Designing a minibinder against FlgB

The target is the flagellar basal body rod protein FlgB from Parvularculaceae.

Target sequence: MFTDLKILHTASLLARHSVQRHSLVAENIANADTPGYKAKDLEPFAEAFAKSERAQMDARASGFAQQAFHAQKIETGGIASPDGNTVSLEDQMTRSTASVRDHETALTVYSKALAMMRATLGNRG

Starting minibinder: SSSKKEEALEKLKEYLERFKEENEELLMELEEGLEEVDEALEDVDDGDGGRKDILAVIRPGIETIIPFVKEDIEEIEEALA

Every structure and binding outcome here comes from computation rather than from experiment.

Problem: In the first trial, is the binder's F19→Y/F68→K predicted to be tolerated without loss of affinity?

Solution: No, predicted affinity falls. The pair adds a hydroxyl to a ring in helix 1 and trades a ring in helix 2 for a charge, which may cost hydrophobic packing. Neither design has a reliable placement on the target, so contacts cannot test that idea. The start remains the running best.

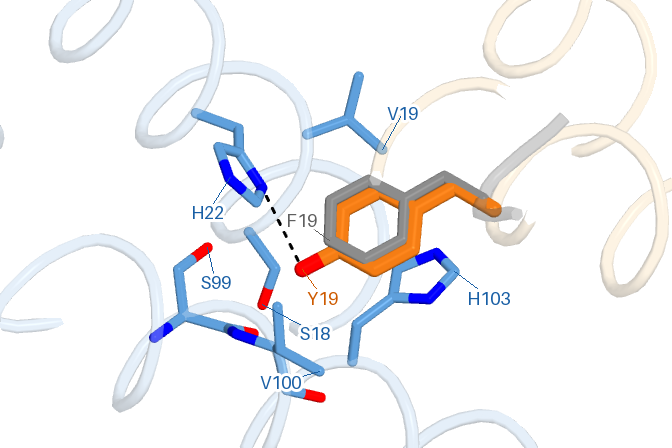
The binder's F19→Y is shown near target V19, H22, V100 and H103, with the old side chain gray, the new one orange and target residues blue. Throughout, dashed lines are the polar contacts of just the one model drawn; only those that persist from model to model count as bonds in the text.

Problem: Pick the right word for the predicted binding of F19→M/D43→E: stronger or weaker?

Solution: Neither; about equal. Both helix 1 mutations keep the residue's character, hydrophobic at 19 and acidic at 43. The placement stays uncertain, and the pair is set aside.

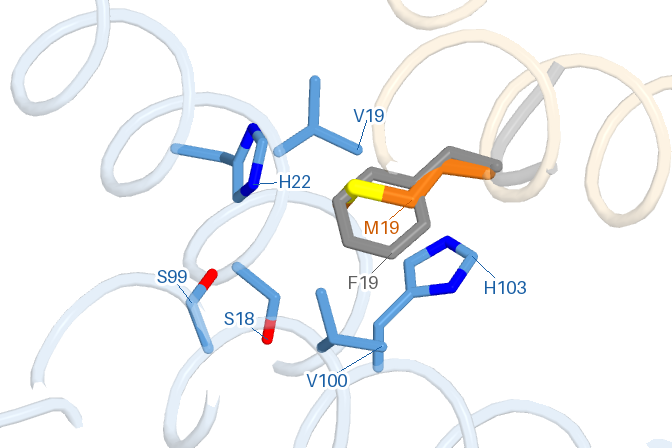
The binder's F19→M is shown near target V19, H22, V100 and H103.

Problem: Is V57→W/I76→V predicted to improve on the running best?

Solution: No, it is a step backward. Helix 2 gains a bulky ring at 57 and loses a carbon at 76. Without a trustworthy model of either complex, we cannot tell which matters.

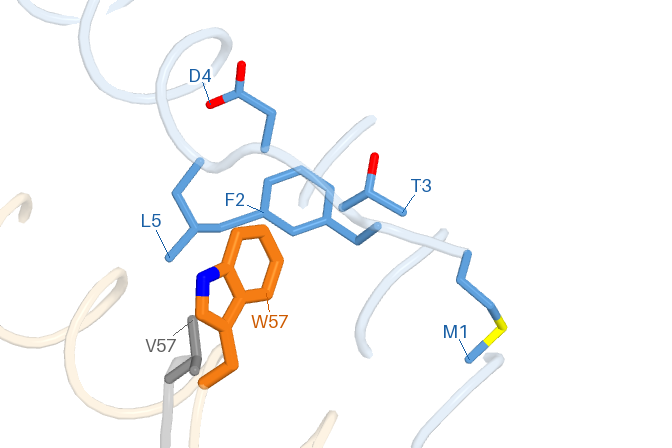
The binder's V57→W is shown beside target residues M1 through L5.

Problem: Would L26→V be expected to disrupt binding to the target?

Solution: No, predicted binding looks undisturbed. This helix 1 side chain shortens but stays hydrophobic. Since neither design docks convincingly, the tie says little about the position, and L26 stays.

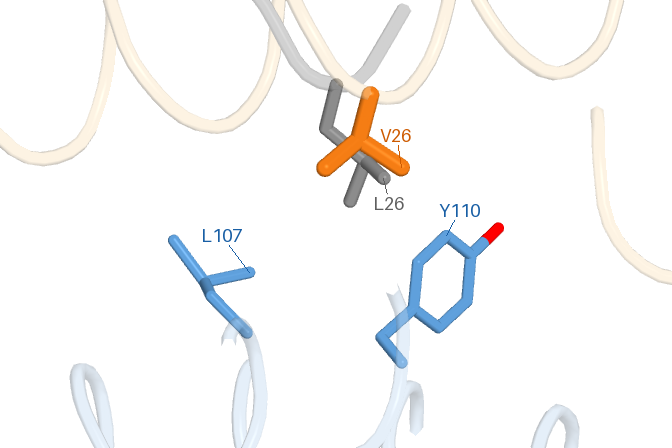
The binder's L26→V is shown near target L107 and Y110.

Problem: Does the binder tolerate L16→I/E36→I without losing predicted affinity?

Solution: No, some is lost in the model. Both mutations put β-branched residues in helix 1, which may make it less stable, and one removes a negative charge. There are still no dependable contacts to explain the result, and the start is retained.

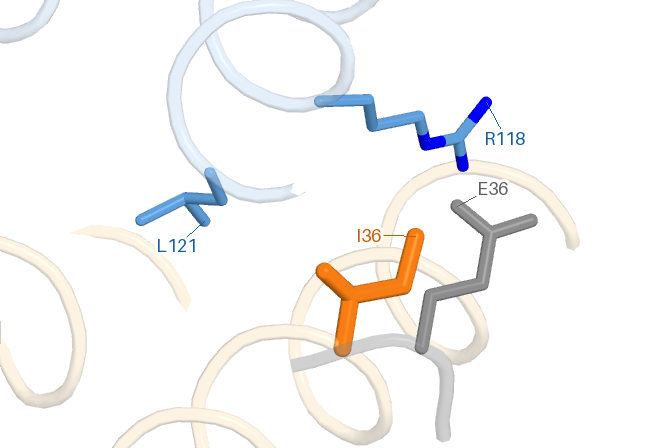
The binder's E36→I is shown near target R118 and L121.

Problem: Is the E22→M variant computed to bind more strongly or more weakly?

Solution: Neither; it comes out about level. Replacing this helix 1 acid with a flexible hydrophobic chain leaves the binding position unresolved, and the mutation is not kept.

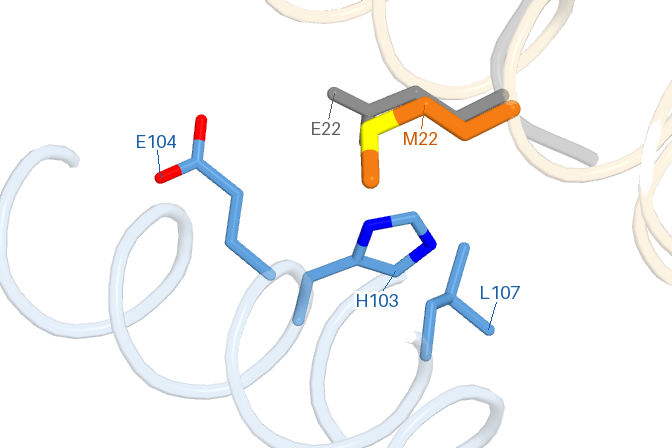
The binder's E22→M is shown near target H103, E104 and L107.

Problem: Would you say that K5→P/L30→A is a predicted improvement on the running best?

Solution: Yes, an improvement, and the binder now has a credible position on the target. In helix 1, the binder's new A30 rests against target L114, while P5 only grazes target I29 and L89. The smaller alanine may let the helix sit closer, and proline is usually comfortable near the start of a helix, but this trial cannot separate their effects. Both mutations enter the running best.

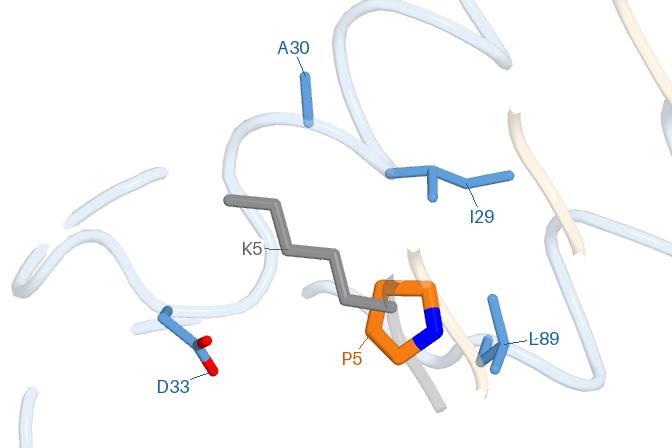
The binder's K5→P is shown near target I29, A30, D33 and L89.

Problem: Would E36→G/E71→F disrupt binding in the model?

Solution: Yes, predicted binding is disrupted, and the placement becomes uncertain again. In the running best, E36 in helix 1 forms a salt bridge with target R118, and E71 in helix 2 lies against target R16 and forms another. Neither replacement can pair with arginine's positive charge, and glycine also tends to loosen helices. Either loss could be responsible, and both glutamates stay.

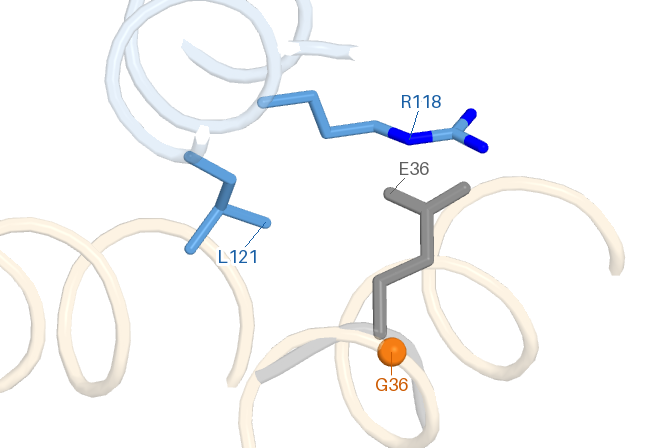
The binder's E36→G is shown near target R118 and L121, with the variant laid onto the earlier design's pose.

Problem: Can Y15→L/A79→L be made without a loss of predicted affinity?

Solution: No, the predicted loss is large. The binder's Y15, in helix 1, lies against target H22 and V100, while A79, near the end of helix 2, brushes target V19 and S23. The variant has no reliable placement. Leucine may suit the partly polar site at 15 poorly, or crowd the space at 79. The pair is discarded.

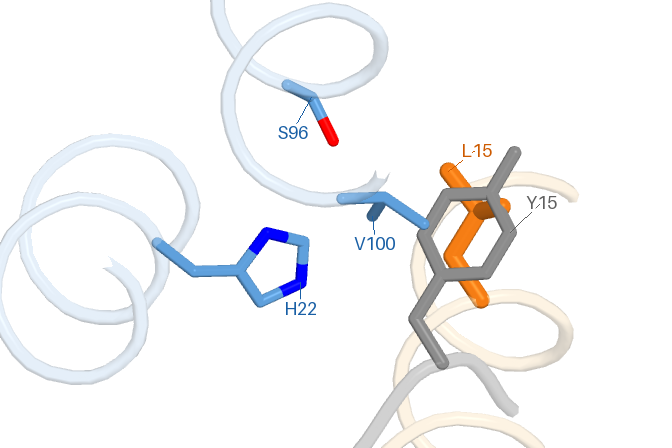
The binder's Y15→L is shown near target H22, S96 and V100.

Problem: Which word fits the predicted binding of E22→A/E29→A: stronger or weaker?

Solution: Neither; it is much the same. The binder's E22 packs against target L107 but sits close to the like charge of target E104. Alanine removes that repulsion along with most of the packing, so the effects may cancel. Farther along helix 1, position 29 only skims target L114 and R118 with either side chain. The running best is unchanged.

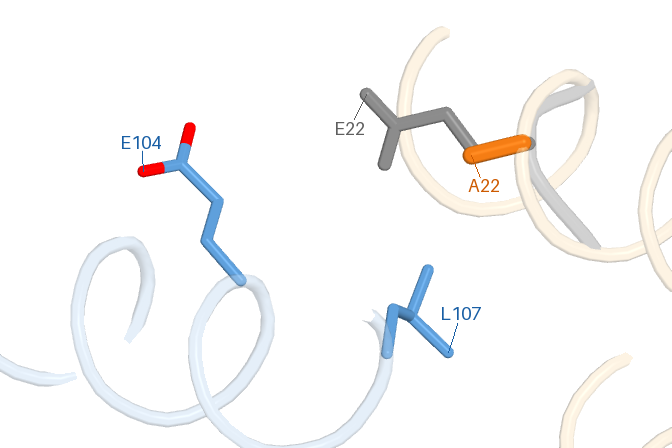
The binder's E22→A is shown near target E104 and L107.

Problem: Is E29→Y/E71→R expected to outdo the running best?

Solution: No, it is a large predicted step backward, with no dependable docking. The binder's E29 has only slight contact with target L114 and R118, but a tyrosine might be too bulky there. At 71, a positive charge replaces the salt bridge partner of target R16, which plausibly turns attraction into repulsion. Both trials that replace E71 fare poorly, though neither changes it alone. The pair is dropped.

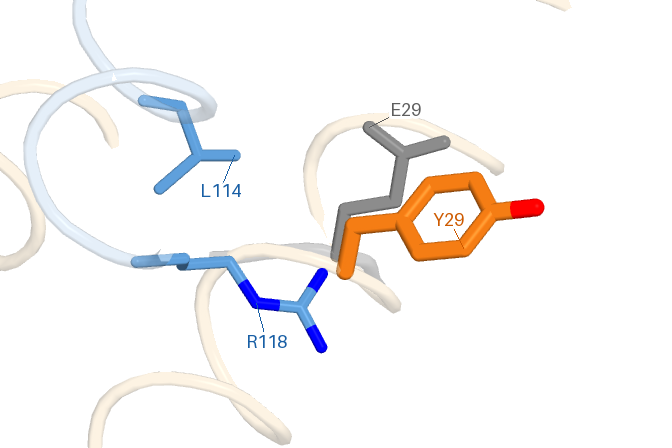
The binder's E29→Y is shown near target L114 and R118, with the variant laid onto the earlier design's pose.

Problem: Would I62→W/I65→W be predicted to disrupt binding?

Solution: Yes, predicted binding is severely disrupted. These helix 2 isoleucines meet a hydrophobic patch, I62 against target L114 and M117, and I65 against target L8 and L114. With two tryptophans the binder no longer settles convincingly. The rings are probably too large for this patch, although one alone might be at fault. The isoleucines stay.

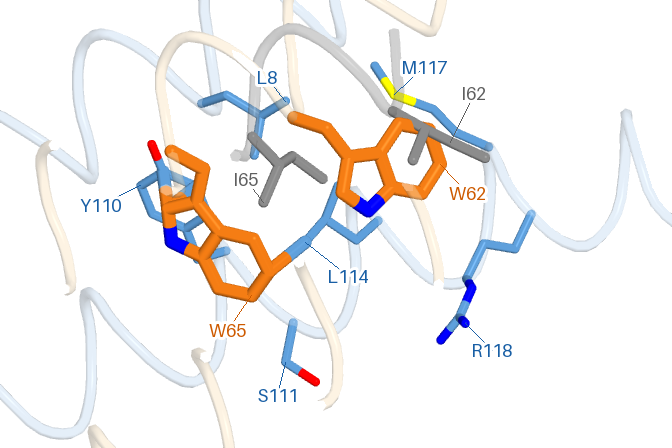
The binder's I65→W/I62→W is shown near target L8, Y110, L114 and M117.

Problem: Is I65→M tolerated with its predicted affinity intact?

Solution: No, predicted affinity drops. Methionine keeps isoleucine's contacts with target L8 and L114 and also reaches target Y110. Elsewhere, the binder's P5 settles against target L89, and its E75 forms a salt bridge with target R16. These gains do not explain the decline. Perhaps the compact, branched isoleucine fits better than a longer, more flexible chain, and it is retained.

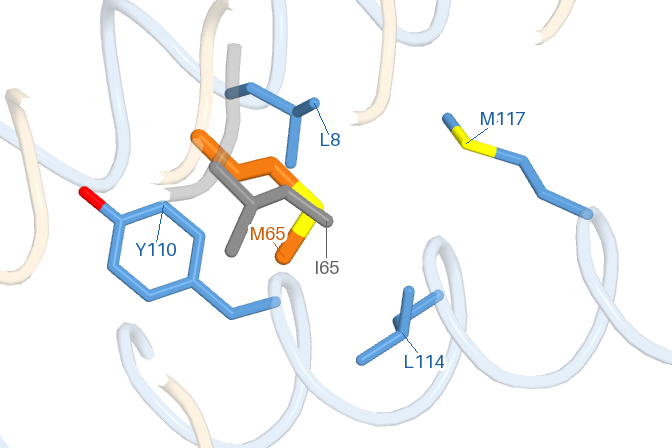
The binder's I65→M is shown near target L8, Y110, L114 and M117.

Problem: Choose a word for the modelled binding of E75→L: stronger or weaker?

Solution: Stronger, by a large predicted margin. The binder's E75, in helix 2, packs against target V19 and Q20 and hydrogen-bonds to Q20. Leucine gives up that bond, keeps the contact with V19 and leans on target R16, while the binder's P5 moves snugly against target L89. Valine and the carbon stem of arginine offer a nonpolar surface, which leucine can likely cover without the cost of burying a charge. This mutation is tested alone, so it earns the credit, and it joins the running best.

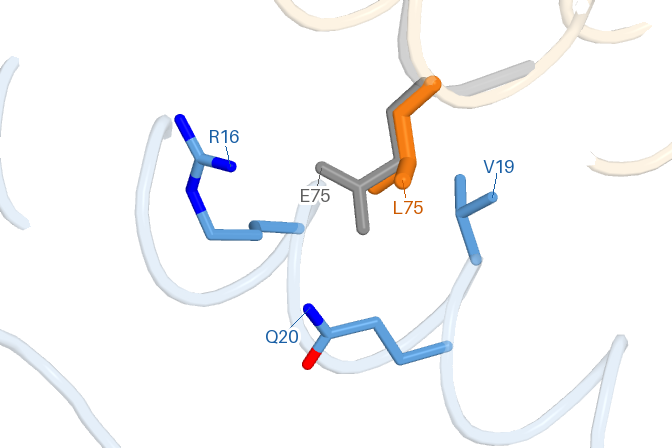
The binder's E75→L is shown near target R16, V19 and Q20.

Problem: Could you tell me whether K11→V/I54→Q is predicted to improve on the running best?

Solution: Yes, it is an improvement. In helix 1, position 11 packs against target M93 both before and after, but valine offers an uncharged partner for that hydrophobic side chain. In helix 2, I54 hardly reaches target T120, whereas the longer, polar glutamine rests against it. Either change could account for the gain, and both are carried forward.

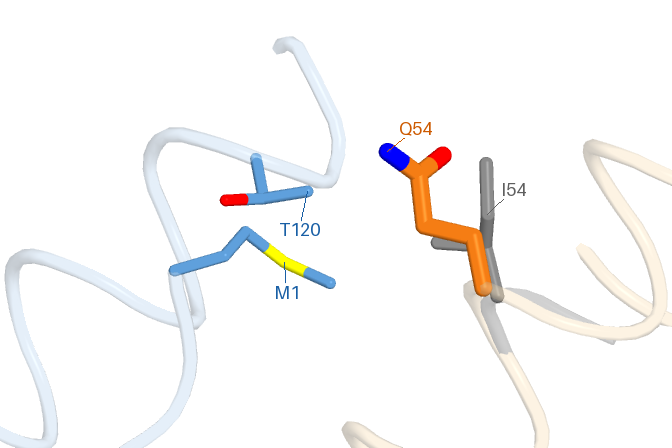
The binder's I54→Q is shown near target M1 and T120.

Problem: Would Y15→Q/V57→E disrupt the predicted binding?

Solution: No, it looks undisturbed in the model. Glutamine at 15 keeps tyrosine's contact with target V100 and hydrogen-bonds to target H22 in place of packing against it. At 57, glutamate only brushes target F2, which valine packs against. Elsewhere the binder's F19 gains contact with target H22, its I58 meets target M117, and its N23 hydrogen-bonds to target H103, while its L12 loses a backbone hydrogen bond to H22. Gains and losses appear to balance, so an aromatic ring at 15 seems dispensable here. The pair is not kept.

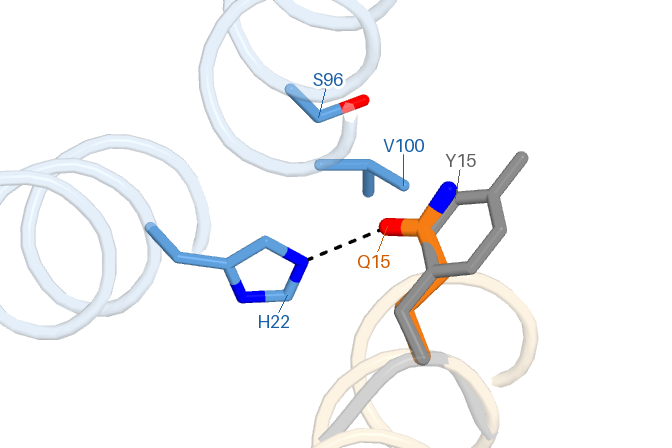
The binder's Y15→Q is shown near target H22, S96 and V100.

The best design overall carries K5→P/K11→V/L30→A/I54→Q/E75→L. It is predicted to bind far better than the start, and its modelled interface is confident.

Final minibinder: SSSKPEEALEVLKEYLERFKEENEELLMEAEEGLEEVDEALEDVDDGDGGRKDQLAVIRPGIETIIPFVKEDIELIEEALA

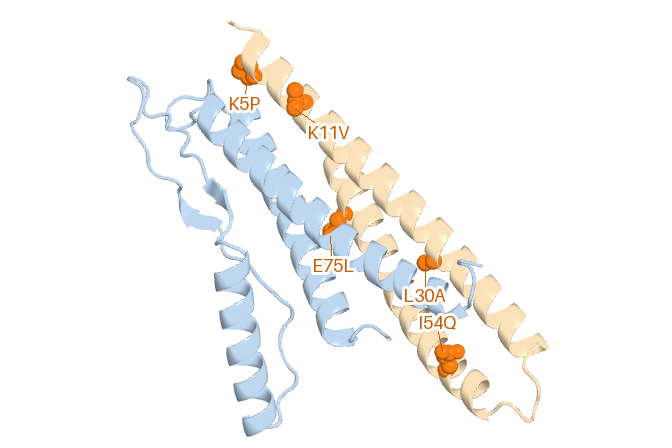
The whole final complex is shown with the target pale blue, the binder pale orange and the side chains that differ from the start as orange spheres.

What does this target want from a binder? The predictions favor two helices presenting a long, mostly hydrophobic face. On binder helix 1, A8, L9, V11 and L12 cover the patch around target A26, I29 and M93. Binder Y15 and F19 meet target V100, L26 meets target L107 and Y110, and a small residue at 30 sits against target L114. On binder helix 2, I58, I62, I65 and F68 cover target L8, Y110, L114, M117 and L121. Several of these positions are never varied alone, so their roles rest on modelled contacts.

The clearest predicted preferences are leucine over glutamate at binder position 75, beside target R16, and isoleucine over methionine at 65. Around the hydrophobic face, the models favor complementary charges, with binder E32 and E36 facing target R118, E71 facing target R16, and R18 facing target E104. Binder position 15 appears to accept tyrosine or glutamine beside target H22, Q54 lies against target T120, and positions 22 and 29 tolerate alanine together.

The predictions argue against paired tryptophans at 62 and 65, paired leucines at 15 and 79, and combinations that remove the acids at 36 or 71. They also caution against judging a design by added contacts alone, since a variant can touch more of the target and still be predicted to bind less well.